Side-chain changes in a minibinder against a bacterial DUF503 domain-containing protein

The starting design is an 87-residue helical minibinder that lays its first two helices across the beta sheet of a bacterial DUF503 domain-containing protein. Hydrophobic side chains fill the middle of the interface, with salt bridges around the rim. All structures and outcomes here are computed, and none is confirmed by experiment.

Target sequence: MLVGTLRVELLITDAFSLKEKRFILKSIKDKLRHRYNCSIAEIDYQDKWQHSVLGVALVSNDRRFIDAVIQKVLRTILEDHRIEVIDQLIEIF

Starting binder: QSLKKKLTDKEVKQIILALEALADAEDEDDDKDRKKYGKAFTAIAFGGTEEQKKEAMKAYKKVLEEWLKKREARLKAKKKKGGKKKH

Folding the sequences together gives this model.
Amino acid sequence: MLVGTLRVELLITDAFSLKEKRFILKSIKDKLRHRYNCSIAEIDYQDKWQHSVLGVALVSNDRRFIDAVIQKVLRTILEDHRIEVIDQLIEIF
Amino acid sequence: QSLKKKLTDKEVKQIILALEALADAEDEDDDKDRKKYGKAFTAIAFGGTEEQKKEAMKAYKKVLEEWLKKREARLKAKKKKGGKKKH
């Protein structure tokens, strides 16, 4: 059994309250969970309005499947106009 | 590199549970637990050396036990409040 993890650091420059940031992030997290059956949560900067780090994890016996899902997750995040990706890190165990 | 040591199925599950604990803390809007669980997940998933990741998993075991206890208590409280009415 393999685990793929993704760390994505985000800027949310149009968020002007913590509630507004969390609304935007919840929208993204719910979409990703529904589409890709992955675990996802905010792992850093939870108290910042315009800054966040999301952590994503999924398990499979197939490394190619993990790679494919991670790339789809990244694409979905990159296409969201409300956020900007400033860093990303992928680990597969 | 990536194949120096294989993770056991138990260790893989612990990584997933760390992230799920953090997701639970988000749903409960508990900032203390968010910060604690976020640090734990980051250390076990993205920590430096293999030995650092092992130490983080060992330390996370305690955090996971605390989370499971809290989750069980929350579920019991929900049962008391949310008892279903019958027609």

Each candidate is built on the best design so far, the template, and compared with it.

Carrying F46P, the complex is predicted to be less stable than the template. The binder's Phe46, in helix 2, covers target Thr5, Leu6, Arg7, Leu89 and Glu91. The variant cannot be placed reliably, plausibly because proline both removes that broad aromatic surface and strains the helix.

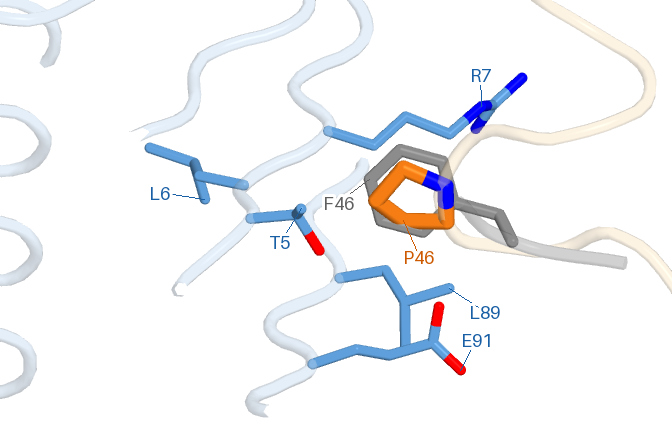
F46P beside target Thr5, Leu6, Arg7, Leu89 and Glu91, with the old side chain gray, the new one orange and target residues blue. The close-ups each come from a single predicted structure, whose polar contacts are dashed; the text follows the consensus of the predictions, so the two can differ.

Against the template, L19N is predicted to make a poorer binder. Leu19 reaches from helix 1 onto target Ser39 to Ala41 and Gly55 to Ala57. Asparagine gives no dependable pose, and burying its polar amide on this largely nonpolar patch is probably costly.

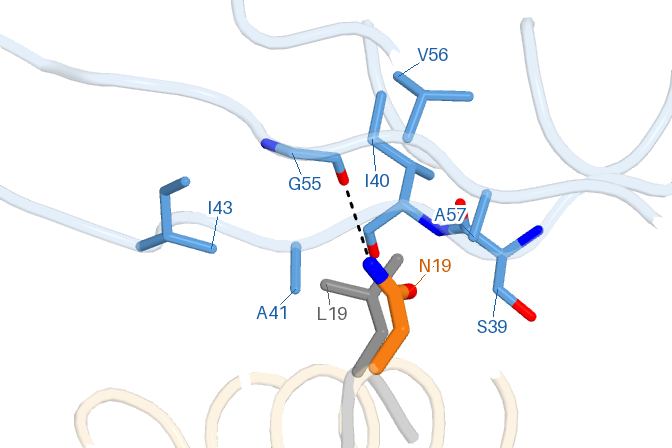
L19N with target Ser39 to Ala41 and Gly55 to Ala57.

L19Q also disfavors binding in the prediction. Glutamine is longer than asparagine, yet the binder's placement is again uncertain, which suggests that this patch needs leucine's hydrophobicity as well as its reach.

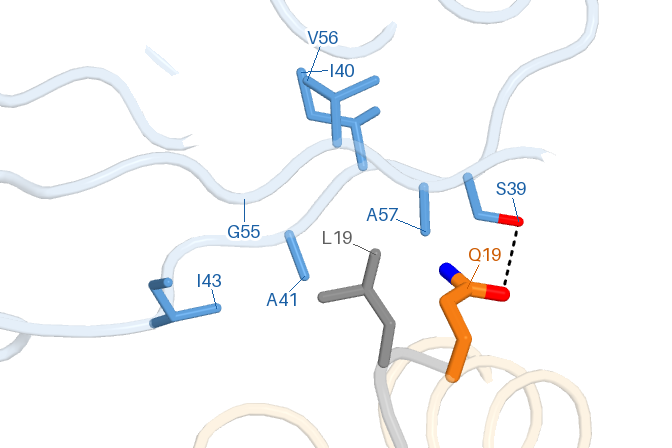
L19Q with target Ser39 to Ala41 and Gly55 to Ala57.

With G38A, the modelled complex appears more stable, and this becomes the template. Gly38 in helix 2 only grazes target Ile43, whereas alanine rests against it. The methyl group likely helps both by filling a small gap and by steadying the helix.

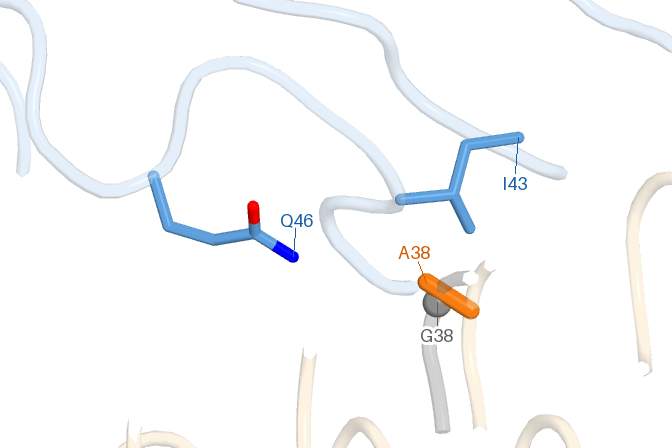
G38A near target Ile43 and Gln46.

V12W/E26F is predicted to make a far poorer binder. In helix 1, Val12 sits against target Met1, Val3 and Val59, while Glu26 forms a salt bridge with target Lys29 and a hydrogen bond to the backbone of Glu42. No reliable pose remains. Crowding by tryptophan, loss of the polar links, or both could be responsible.

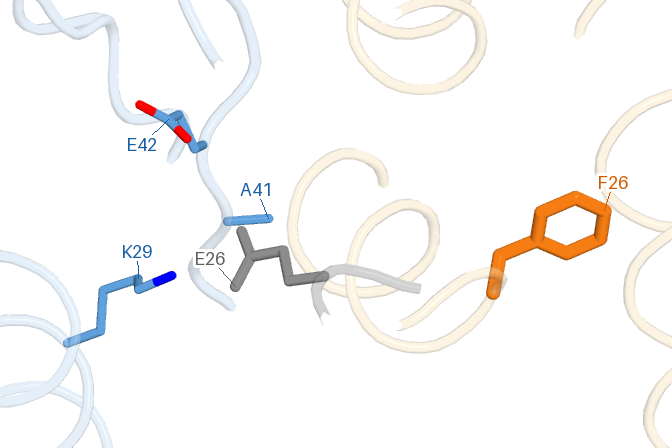
E26F, overlaid on the template's pose, with target Lys29, Ala41 and Glu42.

F41R strongly disfavors predicted binding. The binder's Phe41 lies against target Ile43, and the arginine variant finds no convincing placement. A charged group is presumably a poor substitute for a ring beside that aliphatic side chain.

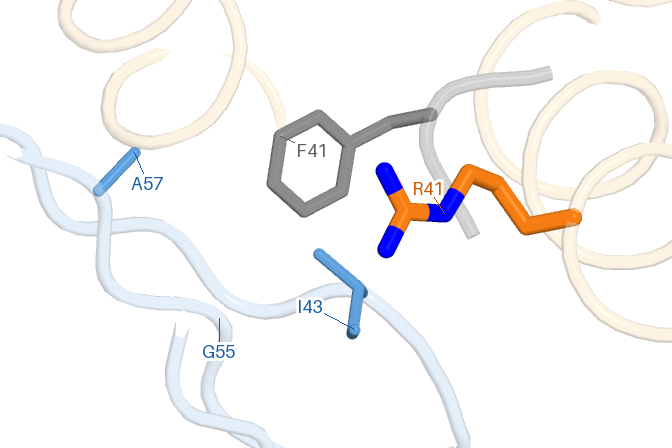
F41R, overlaid on the template's pose, with target Ile43, Gly55 and Ala57.

Carrying I16Q, the modelled complex appears about as stable as the template, which keeps Ile16. Isoleucine touches target Ala57, Leu58 and Val59, and glutamine retains only Val59. Binder Phe46 also loses target Glu91, but binder Asp9 gains packing and a backbone hydrogen bond with target Met1, which may compensate.

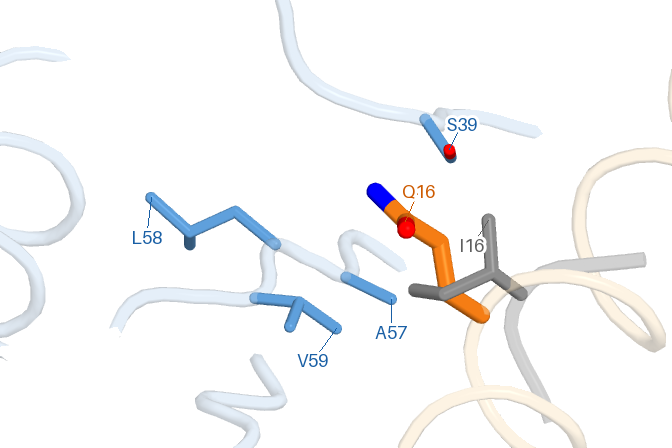
I16Q with target Ser39, Ala57, Leu58 and Val59.

L7V/A45M is expected to leave a much poorer binder. The binder's loop residue Leu7 meets target Phe93, and its Ala45 meets target Thr5. Valine may fall short or methionine may crowd the sheet, but with two changes and no trustworthy pose, the cause stays open.

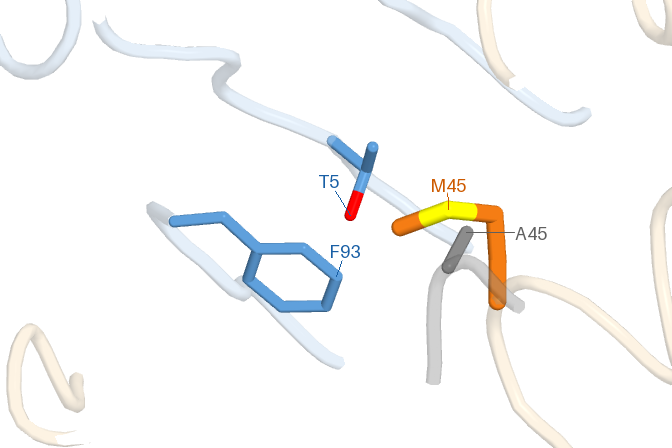
A45M with target Thr5 and Phe93.

K5F/R34A favors binding in the prediction, and both changes are carried forward. Binder position 5 makes no lasting target contact as either residue. Binder Arg34 touches target Gln46 but also sits near the positive charge of target Arg22, and alanine withdraws from both. Elsewhere, binder Asp9 and Lys13 pick up contacts with target Met1. Relief of charge repulsion is a reasonable explanation, though neither change is tested alone.

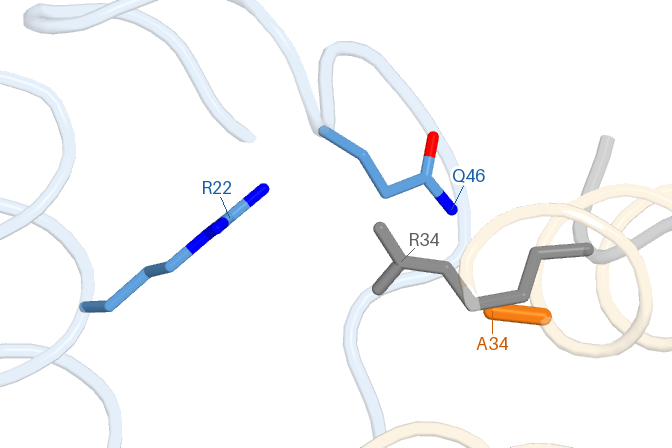
R34A with target Arg22 and Gln46.

With A38N, the complex is computed to be far less stable. Asparagine still touches target Ile43 and even adds a hydrogen bond to its backbone. However, binder Lys35 loses its salt bridge to target Asp47, and binder Phe46 loses target Leu6 and Glu91. The site seems to suit a methyl group, with a larger polar one unsettling the rest of helix 2.

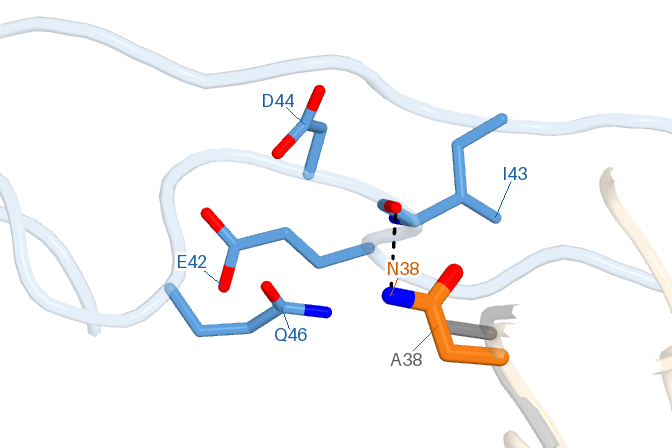
A38N with target Glu42, Ile43, Asp44 and Gln46.

Against the template, L22A is predicted to make a better binder, and it is kept. Leu22 in helix 1 contacts target Ala41 and Ile43, while alanine only brushes Ala41. In exchange, binder Lys35 reaches target Gln46 and binder Phe41 reaches target Thr5. Trimming the leucine may let helix 2 settle more closely onto the target.

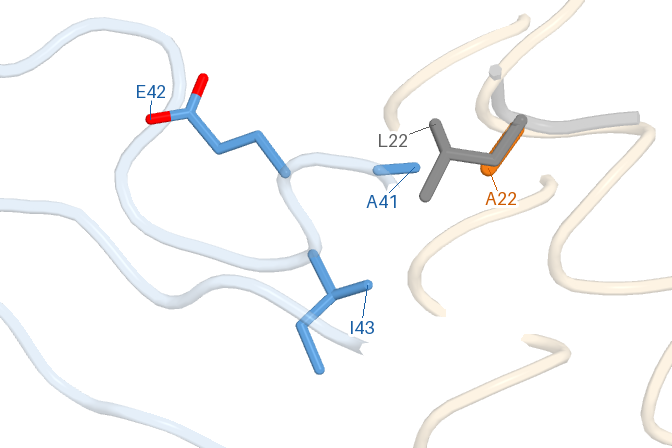
L22A with target Ala41, Glu42 and Ile43.

D9P disfavors modelled binding. Asp9, near the start of helix 1, leans on target Met1, which proline hardly reaches. Proline is often tolerated in a helix's first turn, so the weakened contact may matter more than backbone strain.

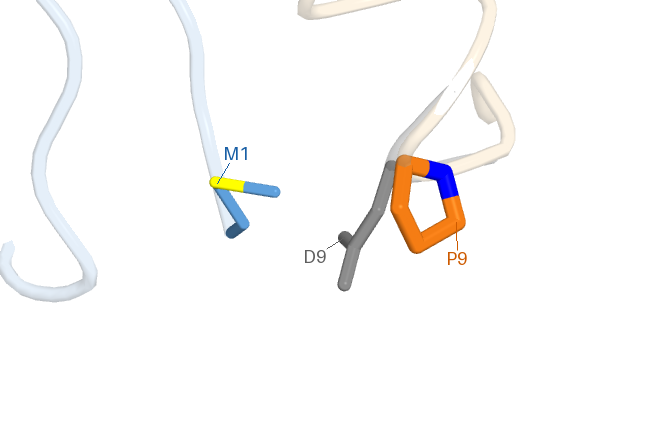
D9P beside target Met1.

Carrying T42G/E50P, the predicted complex appears less stable. Glycine gives up the light touch of binder Thr42 on target Ile43, and binder position 50 has no persistent contact before or after. The contacts explain little here, though both new residues can destabilize helices.

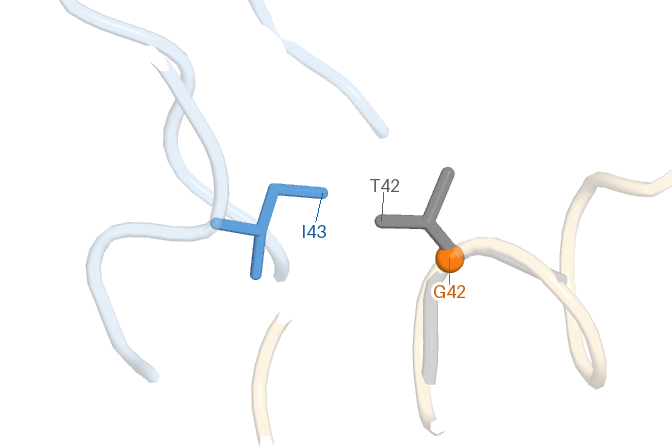
T42G beside target Ile43.

V12F is predicted to make a far poorer binder. The binder's Val12 fits against target Met1 and Val3, but phenylalanine keeps only Met1 and the binder shifts position. Its Lys13 comes away from target Met1, and its Ile16 from target Val3. The ring is probably too bulky, which would also fit the earlier candidate with tryptophan here.

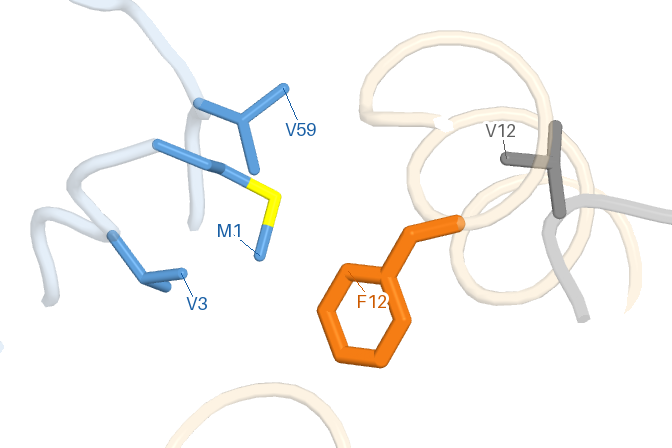
V12F, with the template overlaid on the variant's pose, near target Met1, Val3 and Val59.

K13Q/A45M strongly disfavors computed binding. Glutamine drops the contact of binder Lys13 with target Met1. Methionine presses on target Thr5 and Phe93, which alanine only skims, while binder Ile15, Ile16 and Phe46 lose target Phe93, Val3 and Thr5, respectively. Methionine may be wedging the surfaces apart, and both candidates containing it fare badly, but neither isolates it.

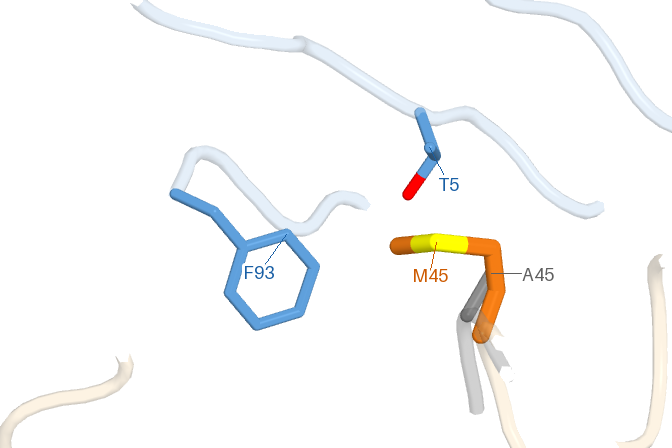
A45M with target Thr5 and Phe93.

With A23V/E50V, the modelled complex appears less stable. Binder Ala23 lightly touches target Arg33, Ile40 and Ala41, and valine grazes just the latter two. Binder position 50 still has no steady contact. Nearby, binder Leu19 loses target Ala41 and binder Glu20 loses its hydrogen bond to target Ser39. A branched residue at 23 might nudge helix 1, although E50V could contribute too.

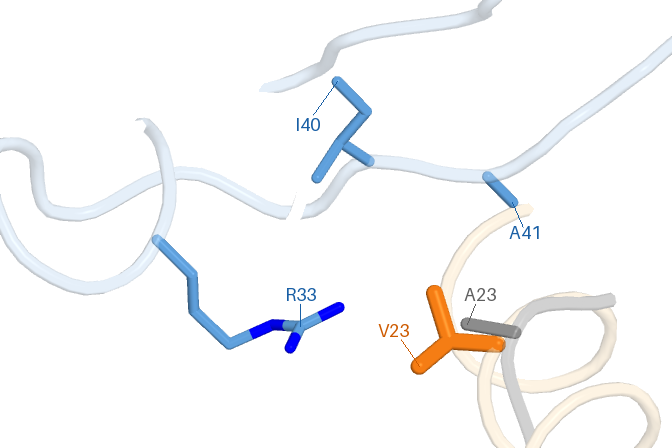
A23V with target Arg33, Ile40 and Ala41.

L19P is expected to leave a much poorer binder. It removes the leucine lying on target Ser39, Ala41 and Gly55 to Ala57, and no credible pose emerges. Proline lacks a backbone NH, so it probably disrupts the middle of helix 1 as well.

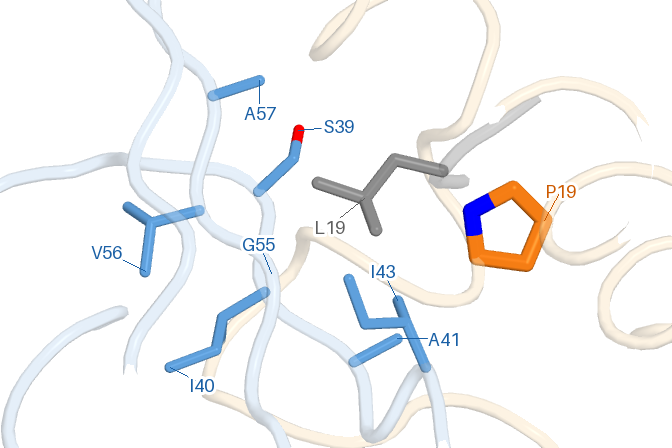
L19P, overlaid on the template's pose, with target Ser39 to Ala41 and Gly55 to Ala57.

I15L disfavors binding in the prediction. Both side chains at this helix 1 position touch target Val3 and Phe93, so the contacts do not explain the difference.

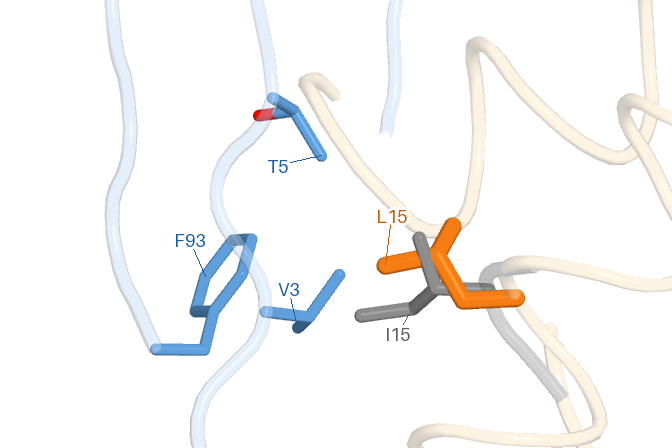
I15L with target Val3, Thr5 and Phe93.

Carrying K35H, the complex is predicted to be far less stable. Histidine keeps the contact with target Gln46 but loses the salt bridge to Asp47, likely because it is shorter than lysine and mostly neutral. Binder Asp9 and Ile15 also lose target Met1 and Phe93, respectively.

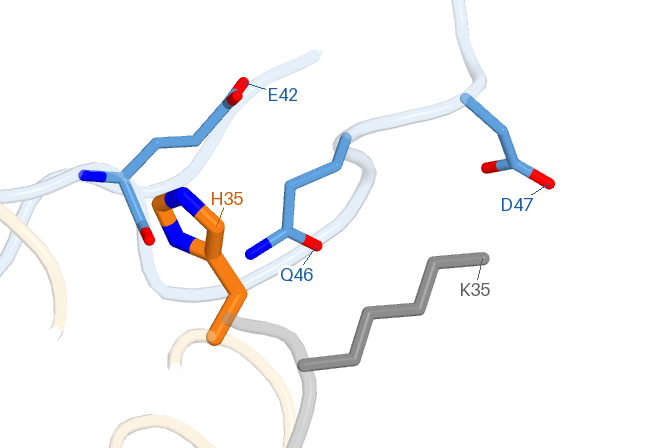
K35H with target Glu42, Gln46 and Asp47.

The best design overall carries K5F/L22A/R34A/G38A. It is predicted to bind far better than the start, and its interface is modelled with confidence.

Final binder: QSLKFKLTDKEVKQIILALEAAADAEDEDDDKDAKKYAKAFTAIAFGGTEEQKKEAMKAYKKVLEEWLKKREARLKAKKKKGGKKKH

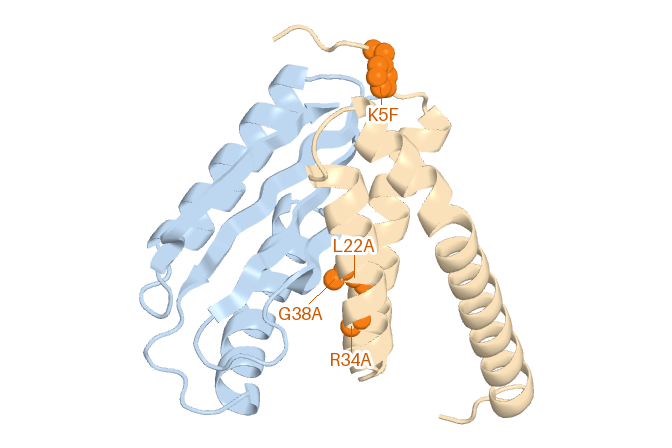
The whole final complex, with the target pale blue, the binder pale orange and the side chains changed by K5F/L22A/R34A/G38A as orange spheres.

For this target, the predictions favor a closely fitted hydrophobic face on intact helices. On the binder, that means leucine at 19 over the target's Gly55 to Ala57 strand, phenylalanines at 41 and 46, a compact valine at 12 and isoleucine at 15, while position 16 also tolerates glutamine. Small side chains are preferred near target Ala41 and Ile43, with alanine the best tried at binder positions 22 and 38.

At the rim, the predictions favor binder Lys35 paired with target Asp47. Keeping binder Glu26 opposite target Lys29 and avoiding positive charge near target Arg22 also look sensible, though both rest on paired changes. The changes to avoid are proline in the contact helices, polar or charged residues at binder positions 19, 38 and 41, and extra bulk at 12 and possibly 45.